# Editing a nanobody against a contact-dependent growth inhibition system immunity protein

The target is a contact-dependent growth inhibition system immunity protein: MPFDPRLTLEQLEGEKWSPPAPHSTTLERSVADLRGRPVDSLSAWELARLIGQKIGLKFLVPYALERLLAEREQGLMFLDDDLLTALLRCGEFFRENEASLAAKLLAFAESLDDEGPYLPPLIEKFRCETSR

The binder starts as this nanobody, numbered sequentially along its chain: QVQLQESGGGLVQAGGSLRLSCAASGRTISDYHVGWFRQAPGKEREFVAAISARGIITNYADSVKGRFTISRDNAKNTVYLQMNSLKPEDTAVYYCAARSPYSPDINNVYWGQGTQVTVSS

The two are predicted to dock like this:
């Protein structure tokens, strides 16, 4: 995705959020703080938190997918579970906005040898959502 | 920073089994994705198996599927590679490696020193 990842989501979206209200949850405050950090300074855990709250998806979905795929290309094959699962829960966004990236994420997820109960249902749901 | 030490390598006859251990110190292994890699003489290092930090996802190279199992024991701060039905082609130095999901740099990988596995025919 052609954007400068040294920018913050606040800069990319052209909107600076007001400080969280005093009664805001810990999650709401943490998400507000992360919007003010450069995208390339965010860990996989932090990216997953933003994506899970459906924040910045236009910028973060392509960036996060590229990050996951870069690990495979380097032969390390480490997997960021929180980031992968956060992306797989964005099927409607992928279908509506990023159909080609949906195919890439699905191929990546299906290449994993996961036999546990957690990932397979999530992959199936994503497949169904992105094939409609 | 995490320090990794492999153990459990050795000489084994084809068809035999070994269990490799990757013991972590300095940090808790539960905060890391961990993988096993191997390198035979004159060949490039290749991926063998990986387990995610939370342990929900495992991944295996096609050449070891069904024969090798990666697991973690966070109480012992250790990741294991159970290798069954060993073949001479499995002969290599085996390395464990760790990467944190909390680091923005996917290239920040910590490597162990390696342990030799030799499978005789």

Every structure and binding outcome here is computed, and none comes from measurement.

## Lysine in place of Ile57, tryptophan in place of Pro104

What follows from adding a charge to the binder's CDR2 loop and a large ring to its CDR3?

Predicted affinity falls sharply, and the starting design remains the incumbent, the best so far. In it, Ile57 rests against the target's Leu79, Asp81 and Leu119, while Pro104 touches target Ser41 and hydrogen-bonds through its backbone to target Arg67. The variant cannot be placed reliably, so its contacts are unknown, and either edit could be responsible.

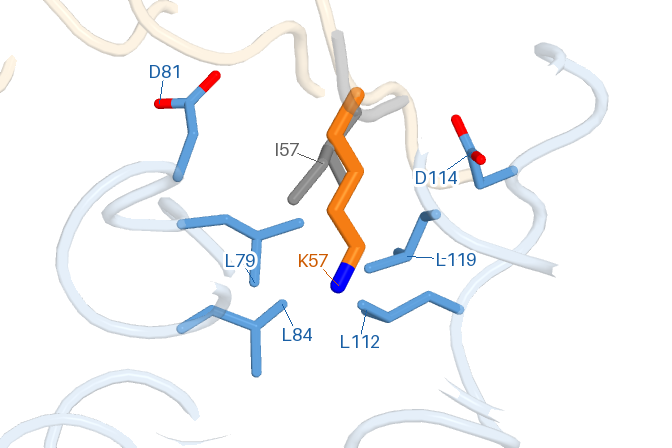
Lysine in place of Ile57, overlaid on the incumbent's pose, with the old side chain gray, the new one orange and target residues, including Leu79, Asp81 and Leu119, blue. Each close-up shows one of several predicted models, with close polar atoms joined by dashes; only those that persist from model to model count as bonds in the text.

## Tryptophan in place of Ala97

How does a bigger side chain fare at the base of CDR3?

It is predicted to bind far worse. Ala97 only grazes target Phe78, and with tryptophan no dependable binding geometry emerges. The ring may crowd the interface or distort the loop.

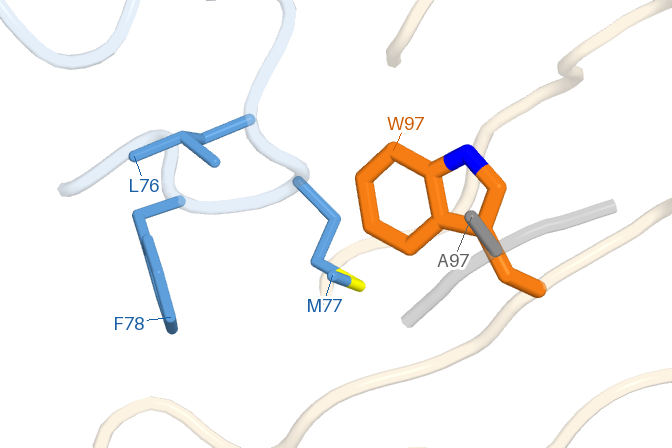
Tryptophan in place of Ala97, near target Leu76, Met77 and Phe78.

## Arginine in place of Ser103

What does a long, positive side chain do midway along CDR3?

The edit is computed to be highly unfavorable. The backbone of Ser103 hydrogen-bonds to target Arg67, whereas the variant has no convincing pose. Added bulk or repulsion between the arginines could be the cause.

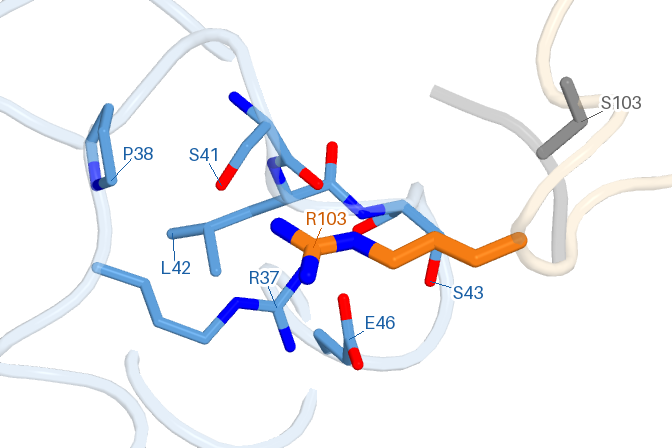
Arginine in place of Ser103, overlaid on the incumbent's pose near target Ser41, Ser43 and Glu46.

## Valine in place of His33, histidine in place of Ile56, tryptophan in place of Arg99

What happens when all three CDR loops change together?

A large predicted loss follows, with no trustworthy pose. In the incumbent, His33 hydrogen-bonds to target Asp80 and the backbone of target Leu79. Ile56 lies against target Asp81 and Tyr118, and Arg99 forms salt bridges with target Glu71 and Asp80. Valine's side chain cannot hydrogen-bond and tryptophan has no charge, so lost pairing with Asp80 is a plausible cause, though no edit is isolated.

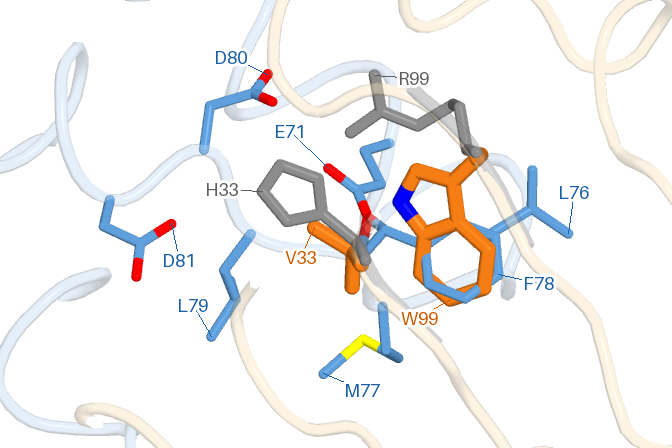
Tryptophan in place of Arg99 and valine in place of His33, overlaid on the incumbent's pose near target Glu71, Phe78 and Asp80.

## Phenylalanine in place of Ile57, proline in place of Ala98, aspartate in place of Asn107

How does an aromatic ring in CDR2 combine with a proline and an acid in CDR3?

Predicted affinity drops steeply. Before the edits, Ile57 sits against the target's leucines, Ala98 brushes target Phe78, and Asn107 hydrogen-bonds to target Gln74. Afterward the binder's placement is uncertain. Crowding, a constrained backbone or the new charge might each contribute.

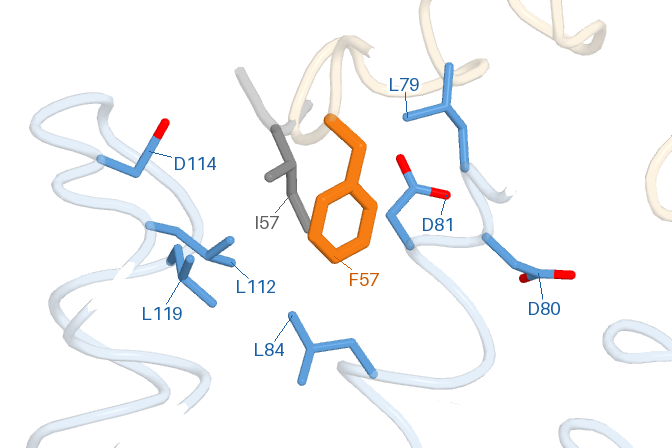
Phenylalanine in place of Ile57, near target Leu79, Leu112 and Leu119.

## Lysine in place of Ile56, aspartate in place of Ala97

What if two nonpolar residues, in CDR2 and CDR3, become charged?

The pair is computed to be strongly unfavorable. Ile56 originally meets target Asp81 and Tyr118, and Ala97 lies at the edge of target Phe78. Lysine might seem to suit Asp81, but there is no reliable pose to show such a pairing. Burying an acid beside Phe78 could be costly, although the two effects cannot be separated.

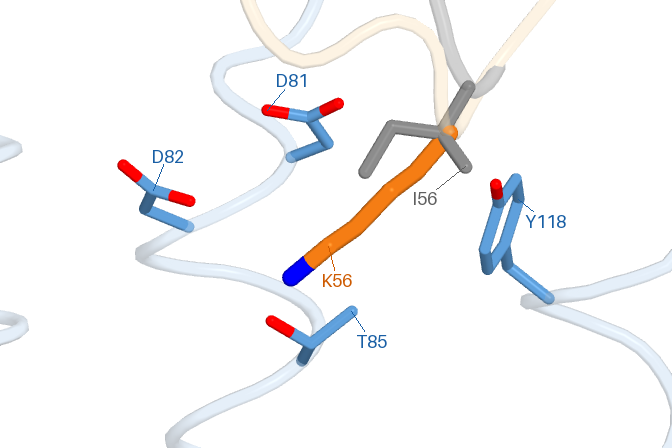
Lysine in place of Ile56, near target Asp81, Asp82 and Tyr118.

## Serine in place of Arg54

What comes of making this CDR2 residue small and neutral?

Predicted affinity rises, and the variant becomes the incumbent. Arg54 forms a salt bridge with target Asp82; serine gives that up and hydrogen-bonds to target Asp81. The backbone of binder Thr58 also gains a hydrogen bond to target Asp114. A smaller residue may let the loop settle more closely, outweighing the lost charge pair.

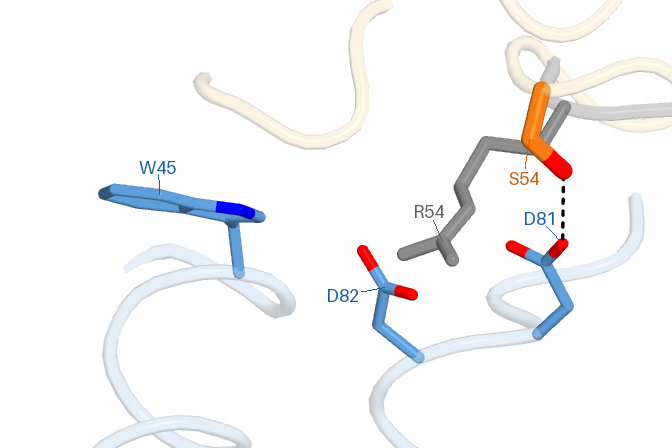
Serine in place of Arg54, near target Trp45, Asp81 and Asp82.

## Arginine in place of Pro101

With Ser54 carried forward, how does a flexible, charged residue compare with this CDR3 proline?

It is predicted to bind worse and is set aside. Arginine reaches target Asp82 for a salt bridge, but the backbone hydrogen bonds between Pro101 and target Ala44 and Trp45 disappear. In this setting, the loop shape that proline supports may be worth more than the bridge.

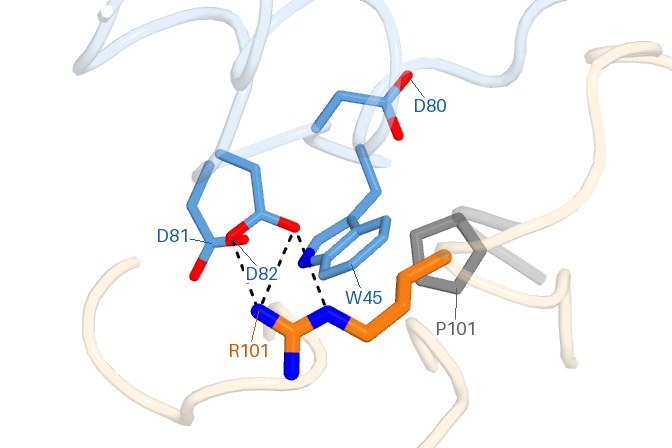
Arginine in place of Pro101, near target Trp45 and Asp82.

## Tyrosine in place of Gly55

What does a ring do at a CDR2 position that has no side chain?

Predicted affinity is essentially unchanged, so the incumbent stays. Glycine has no lasting contact, while tyrosine lies against target Asp81, Asp82, Thr85 and Tyr118 and hydrogen-bonds to Asp81 through its backbone. Losing glycine's backbone freedom may offset the added surface.

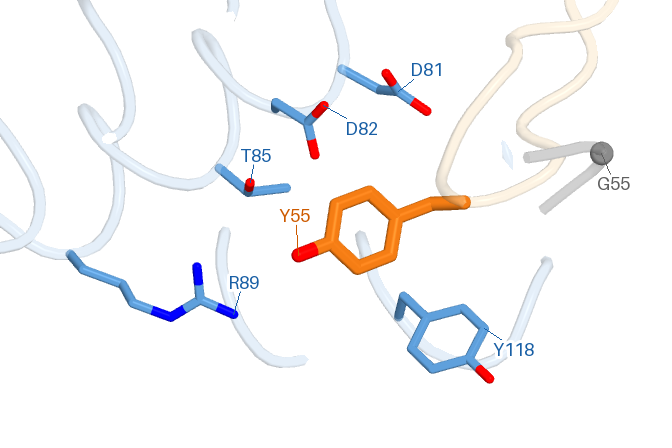
Tyrosine in place of Gly55, with the old binder overlaid on the new pose near target Asp81, Thr85 and Tyr118.

## Histidine in place of Ser54

How does a larger polar residue compare with serine in CDR2?

The result is a predicted loss. Where serine hydrogen-bonds to target Asp81, histidine leans on that residue, bonds to it through the backbone and adds a hydrogen bond to target Asp82. These contacts do not explain the loss, but the arginine result likewise suggests that position 54 prefers something small.

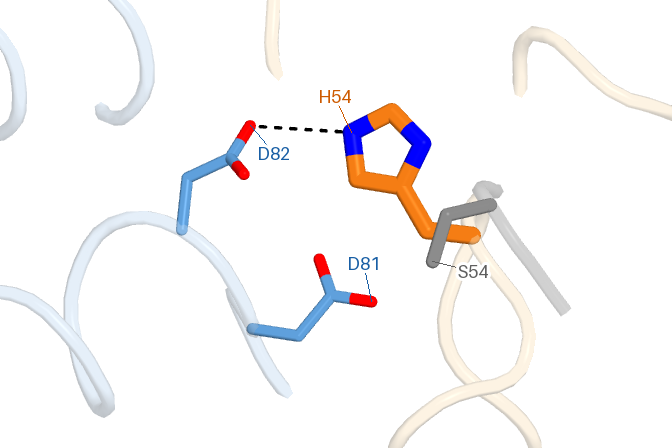
Histidine in place of Ser54, beside target Asp81 and Asp82.

## Glycine in place of Ala98, tyrosine in place of Ser103

What if one CDR3 residue shrinks while another grows?

Predicted affinity falls. Position 98 only skims target Phe78 either way. Tyr103 loses serine's backbone hydrogen bond to target Arg67 and hardly reaches target Ser43, while binder Ile106 also parts from Arg67. This suggests a shifted loop, which either edit could cause.

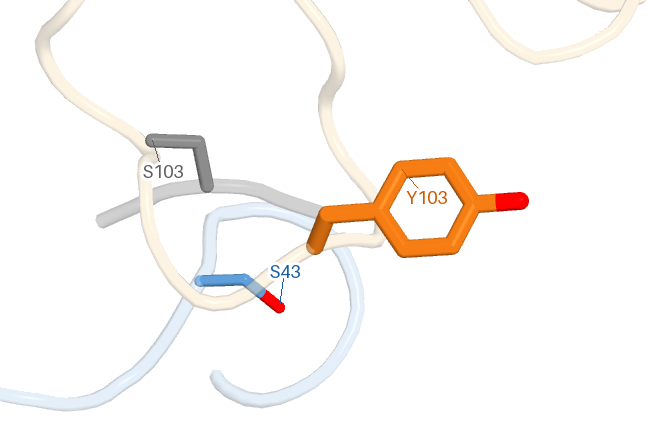
Tyrosine in place of Ser103, near target Ser43.

## Lysine in place of Ile57

How does the first step's CDR2 edit behave alone?

It is predicted to bind far worse, with no credible pose. In the incumbent, Ile57 nestles against target Leu79, Asp81, Asp114 and Leu119. Despite the nearby acids, the position appears to need a nonpolar side chain to cover the leucines.

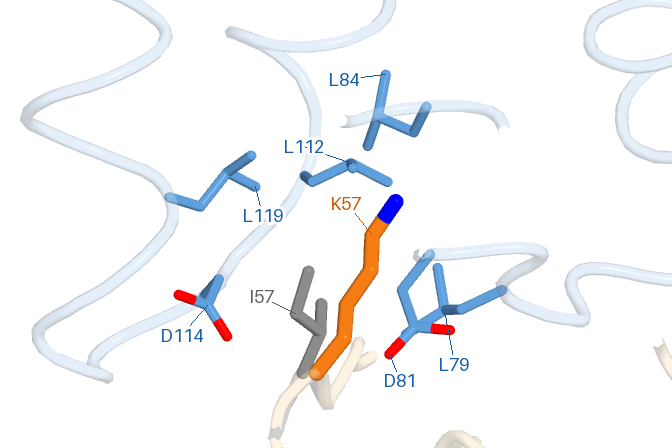
Lysine in place of Ile57, overlaid on the incumbent's pose near target Leu79, Asp114 and Leu119.

## Tyrosine in place of Gly55, arginine in place of Thr58

What happens when the CDR2 tyrosine returns with an arginine nearby?

The pair is computed to be favorable, and both edits join the incumbent. Unlike glycine, Tyr55 again covers target Asp81, Asp82, Thr85 and Tyr118. Arg58 loses threonine's backbone hydrogen bond to target Asp114 and only brushes it. Binder Ser54 now hydrogen-bonds to target Asp82 and holds Asp81 through its backbone.

Because tyrosine alone is neutral, Arg58 seems to make the difference, at least alongside Tyr55. Its direct contacts do not explain why, though attraction to this acidic surface is possible.

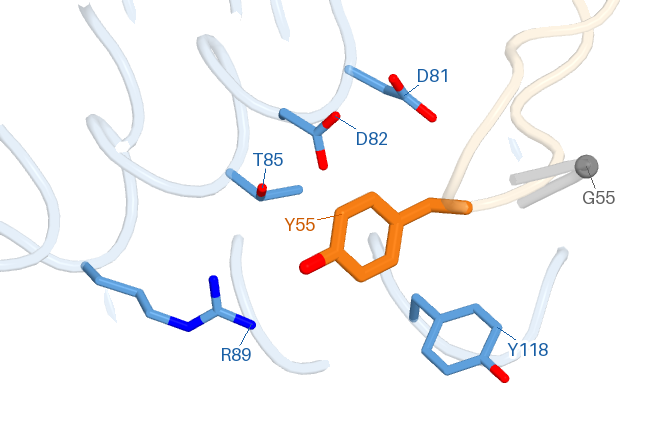
Tyrosine in place of Gly55, with the old binder overlaid on the new pose near target Asp82, Thr85 and Tyr118.

## Glycine in place of Ile56, arginine in place of Pro101, histidine in place of Pro104

What follows from trimming CDR2 and replacing both CDR3 prolines?

This step brings a predicted gain, and all three edits are carried forward. Position 56 has only glancing contact before and after. Arg101 trades a backbone hydrogen bond with target Trp45 for a salt bridge with target Asp82. Where Pro104 touches target Ser41, His104 meets target Ser43 and hydrogen-bonds to target Glu46. Binder Arg58 also gains a backbone bond to target Asp114.

Arg101 alone is unfavorable in an earlier incumbent, so the other changes may either accommodate it or outweigh its cost. No single edit can take the credit.

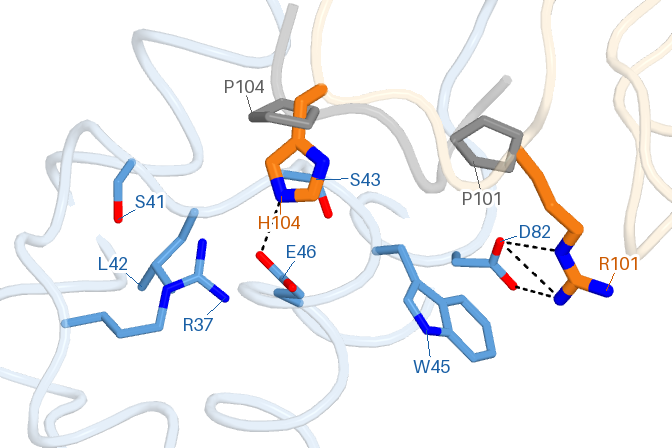
Histidine in place of Pro104 and arginine in place of Pro101, near target Ser43, Glu46 and Asp82.

## Isoleucine in place of Ser54, valine in place of Tyr55, tyrosine in place of Val109

How do two branched residues in CDR2 fare with a ring late in CDR3?

The variant is predicted to bind worse and is dropped. Ile54 touches target Asp82 but lacks serine's hydrogen bond to it. Val55 loses target Thr85 and picks up Leu119, while position 109 keeps target Phe78 but exchanges Leu76 for Met77. Binder His33 also loses its hydrogen bonds to target Leu79 and Asp80. The new packing may not repay the missing polar contacts.

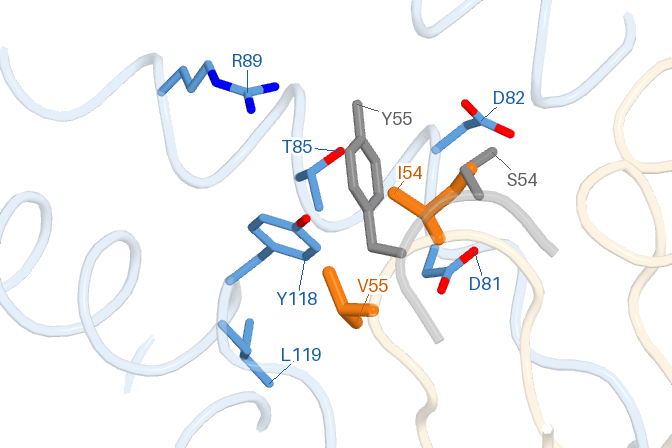
Valine in place of Tyr55 and isoleucine in place of Ser54, near target Asp81, Asp82 and Tyr118.

## Tryptophan in place of Tyr55, isoleucine in place of Ser103

What does more hydrophobic bulk do in CDR2 and CDR3?

Predicted affinity falls, and the incumbent stands. Trp55 keeps tyrosine's contacts with target Asp81 and Tyr118 but loses Thr85. Position 103 scarcely meets target Ser43 either way, yet neighboring His104 shifts its hydrogen bond from target Glu46 to the backbone of target Asp40. Either disturbance could account for the loss.

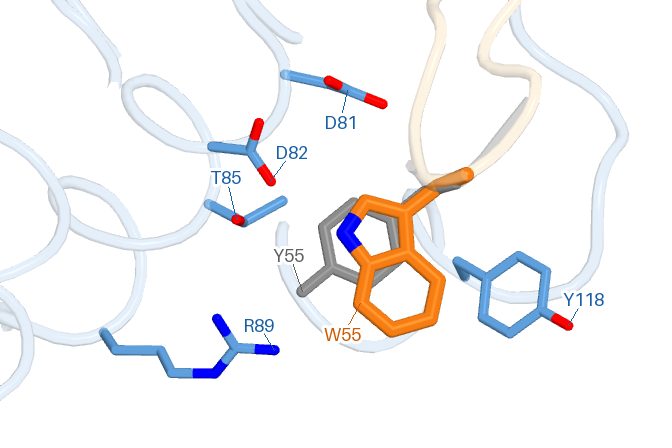
Tryptophan in place of Tyr55, near target Asp81, Thr85 and Tyr118.

## What this target wants from a binder

The best design overall carries Ser54, Tyr55, Gly56, Arg58, Arg101 and His104, and is predicted to bind far better than the start: QVQLQESGGGLVQAGGSLRLSCAASGRTISDYHVGWFRQAPGKEREFVAAISASYGIRNYADSVKGRFTISRDNAKNTVYLQMNSLKPEDTAVYYCAARSRYSHDINNVYWGQGTQVTVSS

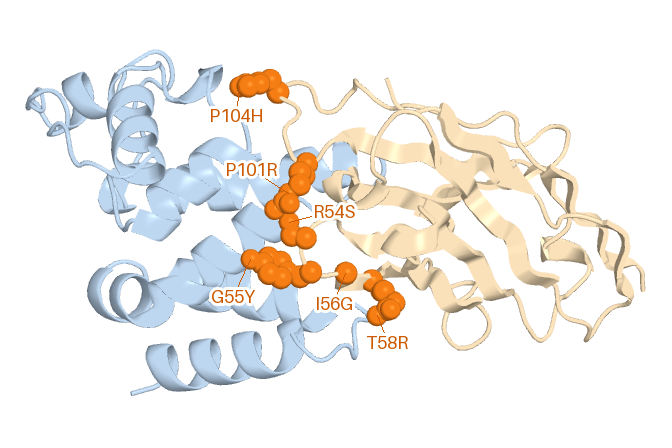
The final complex, with the target pale blue, the binder pale orange and side chains that differ from the start as orange spheres.

The predictions favor nonpolar cover for the target's stretch from Leu76 to Leu79, supplied by the binder's framework residues Phe37, Phe47 and Trp111 together with Val109 and Ile57. The adjoining acids take polar or positive partners: binder His33 and Arg99 for target Asp80, binder Ser52 and the CDR2 backbone for target Asp81, and binder Ser54 and Arg101 for target Asp82. Binder Tyr102 rests on target Trp45, and binder His104 pairs with target Glu46.

Single edits support a small polar residue at 54, isoleucine over lysine at 57, and compact residues at 97 and 103. Tyr55, Gly56, Arg58, Arg101 and His104 appear in predicted gains only in combination, so they are best kept together. The predictions argue against charge at 57, bulk at 54, 97 or 103, and probably against disturbing the partners of target Asp80. They also caution against counting on a salt bridge alone, since arginine can reach target Asp82 from position 54 or 101 and still be computed to be the poorer choice.